The target is a bacterial phosphopantetheine adenylyltransferase: MKRAVYAGSFDPVTNGHLWMIREAVELFDELVVAVGVNPDKHCTFTVEERIEMLNAVTQGFNKLKVDVFSNQFLVNYAQSVDANYIVRGIRTASDYEYERTMRYINTDLHPDITTIFLLPPREYAEVSSTMVKGLVGPRGWETVIRQYVPDPVYRKLMAMYTLAGS

The starting nanobody, numbered sequentially along its chain: QVQLVESGGGSAQPGGSLRLSCAVSGSNLRRIYSGWFRQAPGKQRELVARILLIVGITNYADSVKGRFTISRDNGWNTVYLQSNSLKPEDSAVYYCNVEGFNPSAFERYDYWGQGTQVTVSS

Structure prediction before any mutation:
Amino acid sequence: MKRAVYAGSFDPVTNGHLWMIREAVELFDELVVAVGVNPDKHCTFTVEERIEMLNAVTQGFNKLKVDVFSNQFLVNYAQSVDANYIVRGIRTASDYEYERTMRYINTDLHPDITTIFLLPPREYAEVSSTMVKGLVGPRGWETVIRQYVPDPVYRKLMAMYTLAGS
Amino acid sequence: QVQLVESGGGSAQPGGSLRLSCAVSGSNLRRIYSGWFRQAPGKQRELVARILLIVGITNYADSVKGRFTISRDNGWNTVYLQSNSLKPEDSAVYYCNVEGFNPSAFERYDYWGQGTQVTVSS
Repeated sequence: MKRAVYAGSFDPVTNGHLWMIREAVELFDELVVAVGVNPDKHCTFTVEERIEMLNAVTQGFNKLKVDVFSNQFLVNYAQSVDANYIVRGIRTASDYEYERTMRYINTDLHPDITTIFLLPPREYAEVSSTMVKGLVGPRGWETVIRQYVPDPVYRKLMAMYTLAGS
Repeated sequence: QVQLVESGGGSAQPGGSLRLSCAVSGSNLRRIYSGWFRQAPGKQRELVARILLIVGITNYADSVKGRFTISRDNGWNTVYLQSNSLKPEDSAVYYCNVEGFNPSAFERYDYWGQGTQVTVSS
């Protein structure tokens, strides 16, 4: 039985994250998609909103569960959910530098937990929650962002920016 | 086997207070949400208060905001509902709820207590 954890802030979940989720579901028997909560990080969406959007975009996947964790190393969390694999995405050279350092620390903490790195295809390499949030606002943004986010996220963004005047 | 035990219900005068407790025992579950729901005769069960256990974020029904406070102990094994400024319309059976994830079975779960009666005199 191969169980993996894919962790992130998912603020919000994007088509880049969804690609990672689809790949991980095919590579492993079971996948935990875990929302990491960092109290020192400002987030646009509440933890509950992020969980809701994740549930909506993953409801069609068997053998996938959404969870939340805070204030612990990812490898300790992975152990707590009986996962021997961690899946991470690498999009940039700076991602690689960071993940390489974390790989050494993770091996020291839990040598039995393996980290698998995936490189998203070209169309998702620059898709991030920060990029999506930065695109909202200018005239025509509604058409532009639709290609980067799943429909439940798109609807949430549209609702958020059309509440004026009610 | 998971058990939820509510306590602290009973009778109160209008403007009074009750403190409900929900003790969770007998599990190795990853609890995500815990909360309180209530059901008055002839009505649907409704959310009163809910807490996202790991971060302490709370949600309240509009009818209880400012009067009720949900909290948890340090170990997250007990969840409390401090119910102040009670009104007759708060009379109901109050149910404790725990939602989460069971890693051993790889299953979502949604457990409910047996309920505790709260009665506020008119």

All structures and effects on binding described here are computed, not measured.

## Positions 101 and 106

How does the mutant with Phe101 to Tyr and Phe106 to Met bind compared with the starting nanobody?

It is predicted to bind far more weakly. In the starting CDR3, Phe101 rests against target Val32, Lys65 and Val81, while Phe106 lies among Arg3, Glu30, Val32, Lys63, Leu64 and Lys65. The mutant cannot be placed reliably. Adding a hydroxyl or losing a ring could spoil this packing, but neither effect is isolated.

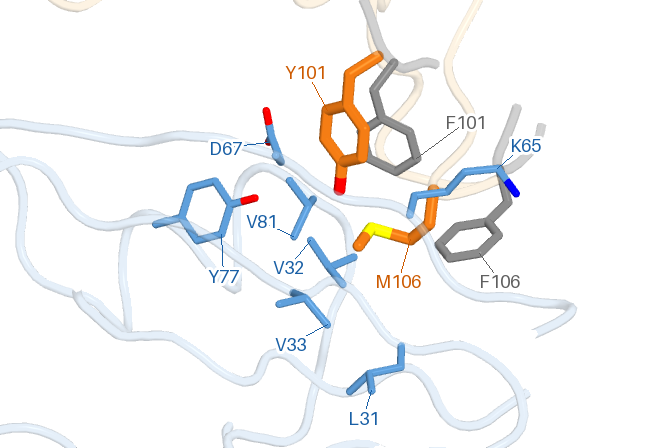
Phe101 to Tyr and Phe106 to Met, overlaid on the earlier pose near target Val32, Lys65 and Val81, with old side chains gray, new ones orange and target residues blue. These views use one predicted model apiece and draw its polar contacts as dashes; the text goes by what most predictions agree on, which may be fewer bonds.

## Positions 33 and 52

What do Tyr33 to His and Leu52 to Thr do to affinity?

They sharply lower predicted affinity. Tyr33 in CDR1 ordinarily meets target Glu48, and Leu52 in CDR2 meets target Val47. Smaller, more polar side chains may cover this helix poorly, though no dependable complex emerges to show it.

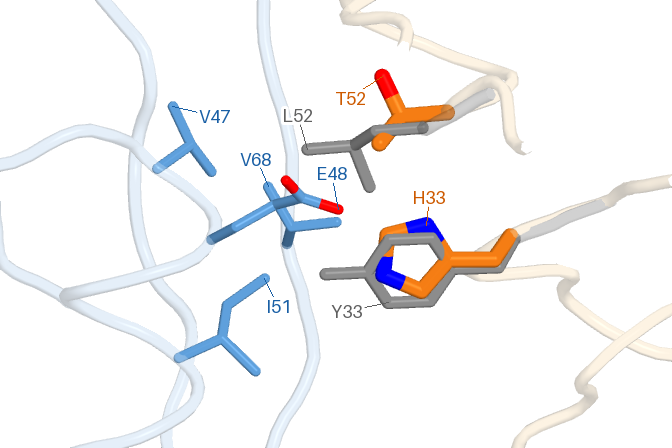
Tyr33 to His and Leu52 to Thr, overlaid on the earlier pose near target Val47 and Glu48.

## Position 101

Is there any binding benefit from Phe101 to Trp?

Yes, a large predicted benefit, making this the running best. Trp101 keeps the contacts with target Val32, Lys65 and Val81 and also reaches Asp67, while binder Phe106 gains a backbone hydrogen bond to target Lys65. The broader indole probably covers these strands more fully.

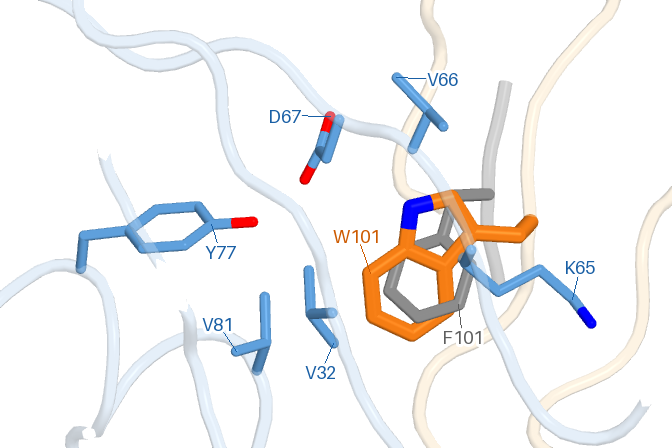
Phe101 to Trp beside target Val32, Lys65, Asp67 and Val81.

## Position 108

Could Arg108 to Glu boost binding?

No, it is expected to reduce binding greatly. Arg108 in CDR3 only grazes target Lys65, and the mutant finds no convincing binding position. An acid might seem to suit a nearby lysine, so the contacts leave this unexplained.

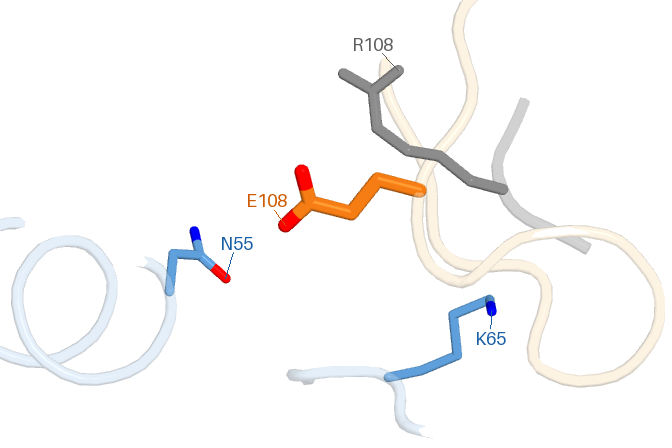
Arg108 to Glu, overlaid on the earlier pose near target Asn55 and Lys65.

## Positions 55 and 101

How does the mutant with Val55 to Ile and Trp101 to Asn compare with the running best?

Its modelled binding is far weaker, and its placement uncertain. Ile enlarges a CDR2 side chain that touches target Val37, while Asn removes the ring covering target Val32 and Val81. Losing that ring is a plausible cause, but the substitutions are not tested separately.

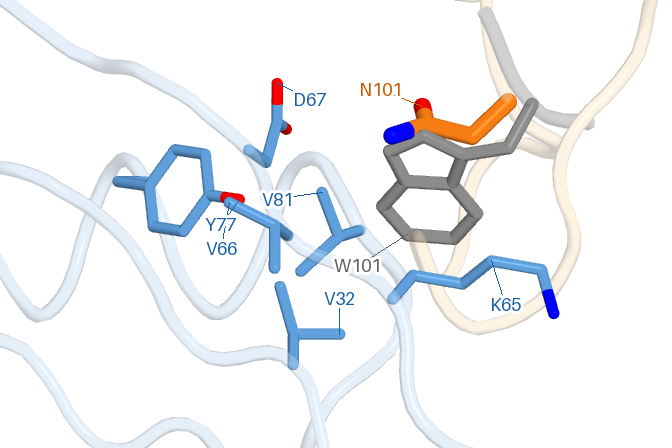
Trp101 to Asn, overlaid on the earlier pose near target Val32, Asp67 and Val81.

## Positions 103 and 108

What do Pro103 to Arg and Arg108 to Pro do to affinity?

They raise predicted affinity, and both join Trp101 in the running best. In CDR3, Arg103 keeps proline's backbone hydrogen bond to target Arg3, and trades packing against Val81 for a salt bridge with Asp82 and a hydrogen bond to the Ser80 backbone. Binder Pro108 settles against target Lys65, and binder Arg30 against target Asp67. The new charge pair, a stiffer loop or both may contribute.

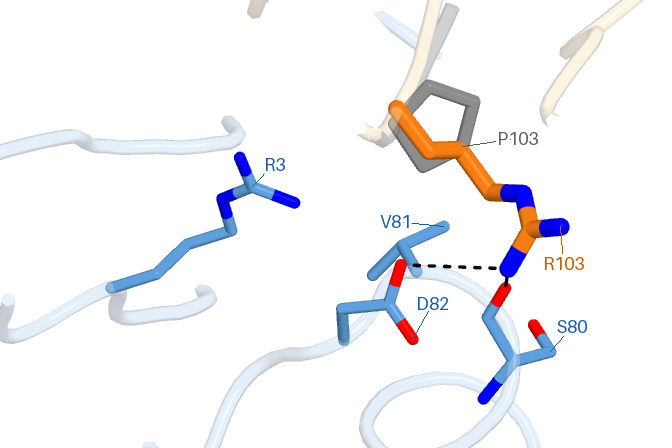
Pro103 to Arg beside target Arg3, Ser80, Val81 and Asp82.

## Positions 33 and 104

Is there any binding benefit from Tyr33 to Gln with Ser104 to Ala?

None: the pair is a major predicted liability and yields no trustworthy complex. Gln removes the ring beside target Glu48, while Ala strips a hydroxyl from a CDR3 residue that merely brushes target Arg3. Both mutants replacing Tyr33 fare badly, suggesting its ring matters, although each carries another substitution.

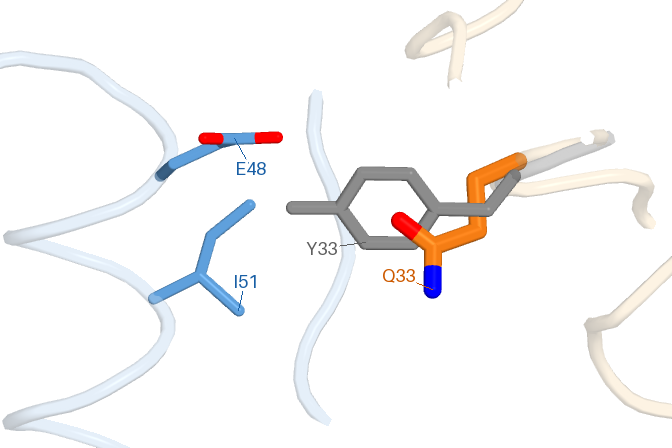
Tyr33 to Gln beside target Glu48 and Ile51.

## Position 106

Could Phe106 to Leu strengthen binding?

No, computed binding falls steeply. Leu106 still touches target Arg3, Glu30 and Lys65 and keeps the backbone hydrogen bond, but no longer reaches Val32, Lys63 or Leu64. This site apparently needs the breadth of a flat ring as well as hydrophobicity.

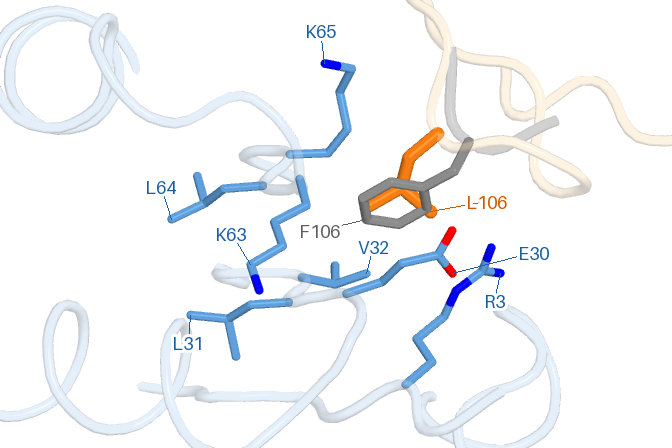
Phe106 to Leu among target Arg3, Glu30, Val32, Lys63, Leu64 and Lys65.

## Position 101 again

How does the Trp101 to Phe mutant bind compared with the running best?

It is predicted to bind far more weakly. Phe101 retains target Lys65 and Asp67 but loses Val32 and Val81. Binder Arg30 and Tyr33 also lose their packing against target Val81 and Glu48, respectively, suggesting that the larger ring helps seat the whole nanobody.

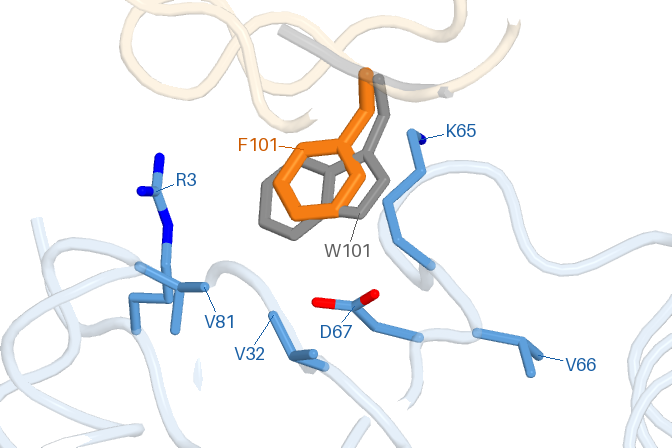
Trp101 to Phe beside target Val32, Lys65, Asp67 and Val81.

## Positions 32 and 55

What do Ile32 to Val and Val55 to Thr do to affinity?

They greatly lower modelled affinity. Ile32 in CDR1 leans on target Asp67, which the shorter Val scarcely reaches. Thr55 still meets target Val37 but brings a hydroxyl to a nonpolar contact. Binder Arg50 also loses its salt bridge with target Glu48, and binder Arg30 its contact with target Val81. Either substitution could be responsible.

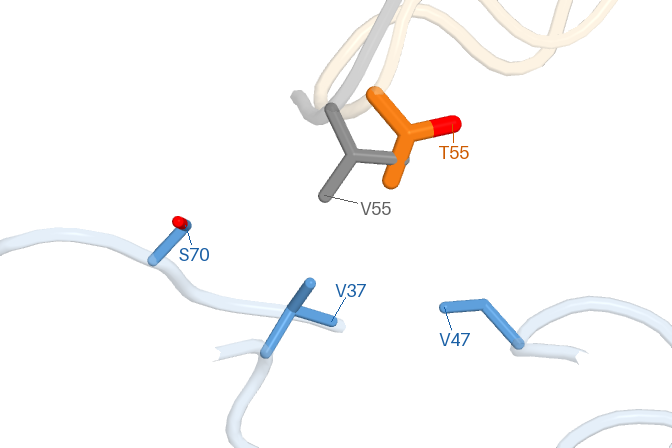
Val55 to Thr beside target Val37, Val47 and Ser70.

## Positions 50 and 59

Does binding benefit from Arg50 to Tyr with Asn59 to Asp?

No, the predicted cost is large, and the mutant has no reliable placement. Both CDR2 residues ordinarily engage target Glu48, Arg50 through a salt bridge and Asn59 through a hydrogen bond. Removing the positive charge and adding a negative one probably turns attraction into repulsion.

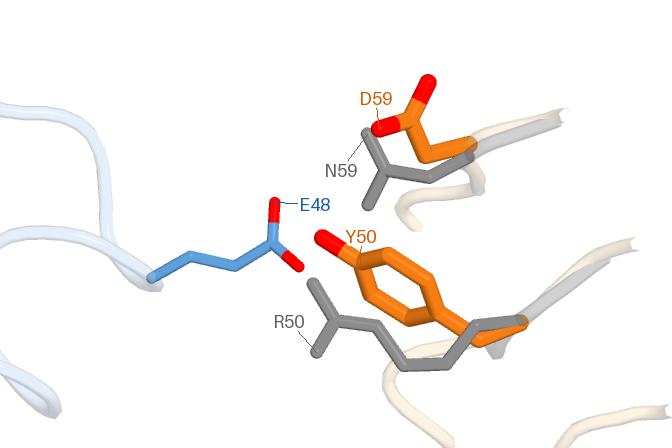
Arg50 to Tyr and Asn59 to Asp, overlaid on the earlier pose near target Glu48.

## Position 54

Could Ile54 to Ala boost binding?

Yes, it is expected to, and Ala54 enters the running best. This CDR2 residue keeps target Val68 but gives up Phe69, and binder Arg30 loses target Val81. In exchange, binder Leu52 reaches target Val68, and binder Tyr33 and Trp101 gain hydrogen bonds to target Glu48 and Asp67, respectively. Less bulk may let the surrounding loops fit better.

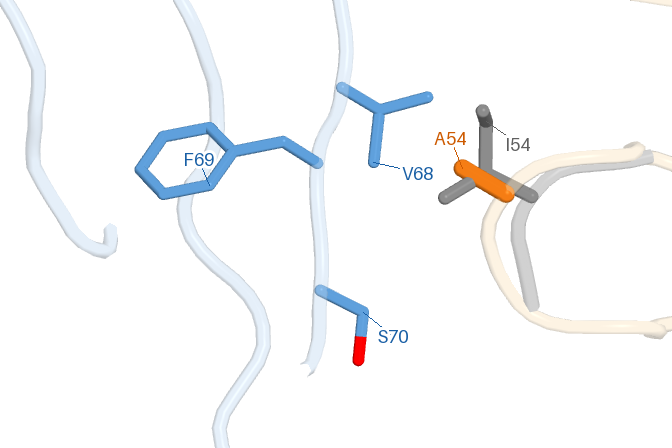
Ile54 to Ala beside target Val68, Phe69 and Ser70.

## Position 52

How does the Leu52 to Ile mutant compare with the running best?

Its predicted binding is about the same, so Leu52 stays. Leu touches target Val47, Ile51 and Val68, whereas Ile touches Val47 and Glu48, and binder Tyr33 loses its hydrogen bond to that glutamate. Either hydrophobic shape seems adequate here.

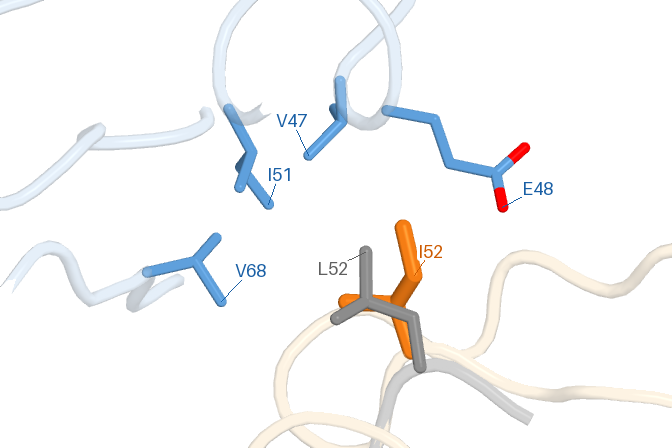
Leu52 to Ile beside target Val47, Glu48, Ile51 and Val68.

## Position 57

What does Ile57 to Val do to affinity?

It leaves computed affinity essentially unchanged, and Ile57 is kept. This CDR2 residue's contact shifts from target Val47 to Glu48, apparently an even trade.

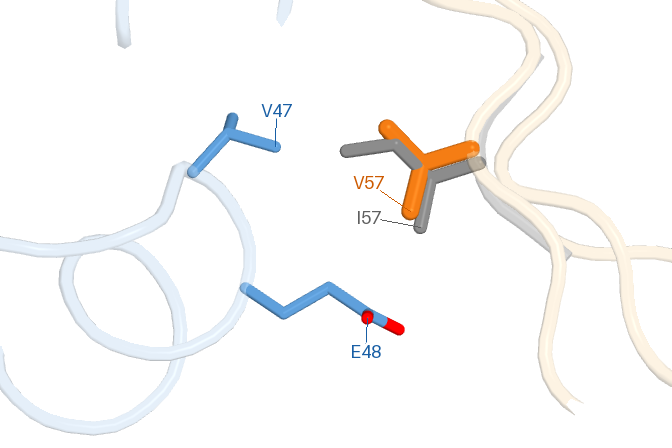
Ile57 to Val beside target Val47 and Glu48.

## Position 109

Is there any binding benefit from Tyr109 to Phe?

No real benefit or harm is predicted, and Tyr109 remains. Neither ring at this CDR3 position makes lasting contact with the target, which probably makes the hydroxyl dispensable.

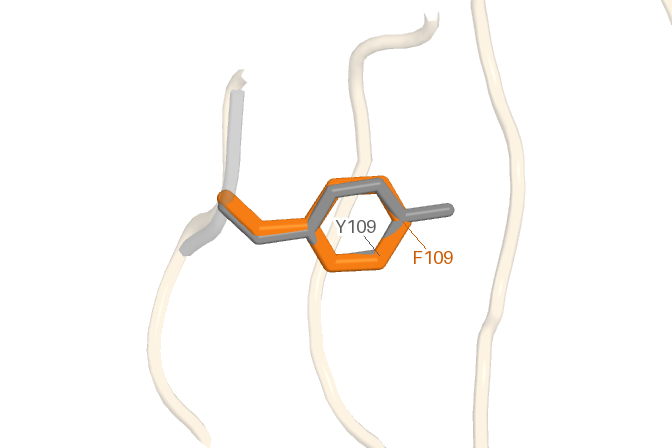
Tyr109 to Phe, with no target residue near enough to draw.

## The resulting design

The overall best carries Ile54 to Ala, Phe101 to Trp, Pro103 to Arg and Arg108 to Pro. Its interface is confidently modelled, and it is predicted to bind far better than the starting nanobody.

Its sequence is: QVQLVESGGGSAQPGGSLRLSCAVSGSNLRRIYSGWFRQAPGKQRELVARILLAVGITNYADSVKGRFTISRDNGWNTVYLQSNSLKPEDSAVYYCNVEGWNRSAFEPYDYWGQGTQVTVSS

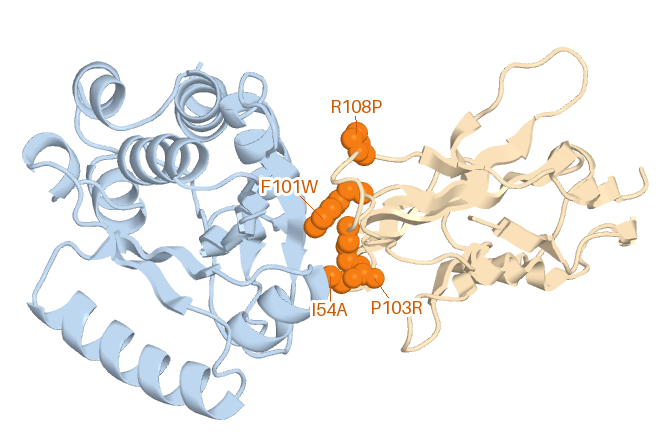
The final complex, with the target pale blue, the binder pale orange and substituted side chains as orange spheres.

What does this target want from a binder?

The predictions favor large aromatics over the target strands around Val32 and Lys65: Trp at binder position 101 and Phe at 106. They also favor positive or hydrogen-bonding partners for the target's acids: binder Arg30 for Asp67, binder Tyr33, Arg50 and Asn59 for Glu48, and binder Arg103, tested only alongside Pro108, for Asp82.

Nonpolar binder residues complete the fit, with Ile32 against target Asp67, Val55 against target Val37, aliphatic side chains at 52 and 57 near target Val47, and a small Ala54 against target Val68. The predictions disfavor smaller side chains at 101 or 106 and Glu at 108. On the less direct evidence of paired substitutions, they also argue against replacing Tyr33, shortening Ile32 while making position 55 polar, or facing target Glu48 with negative charge instead of positive.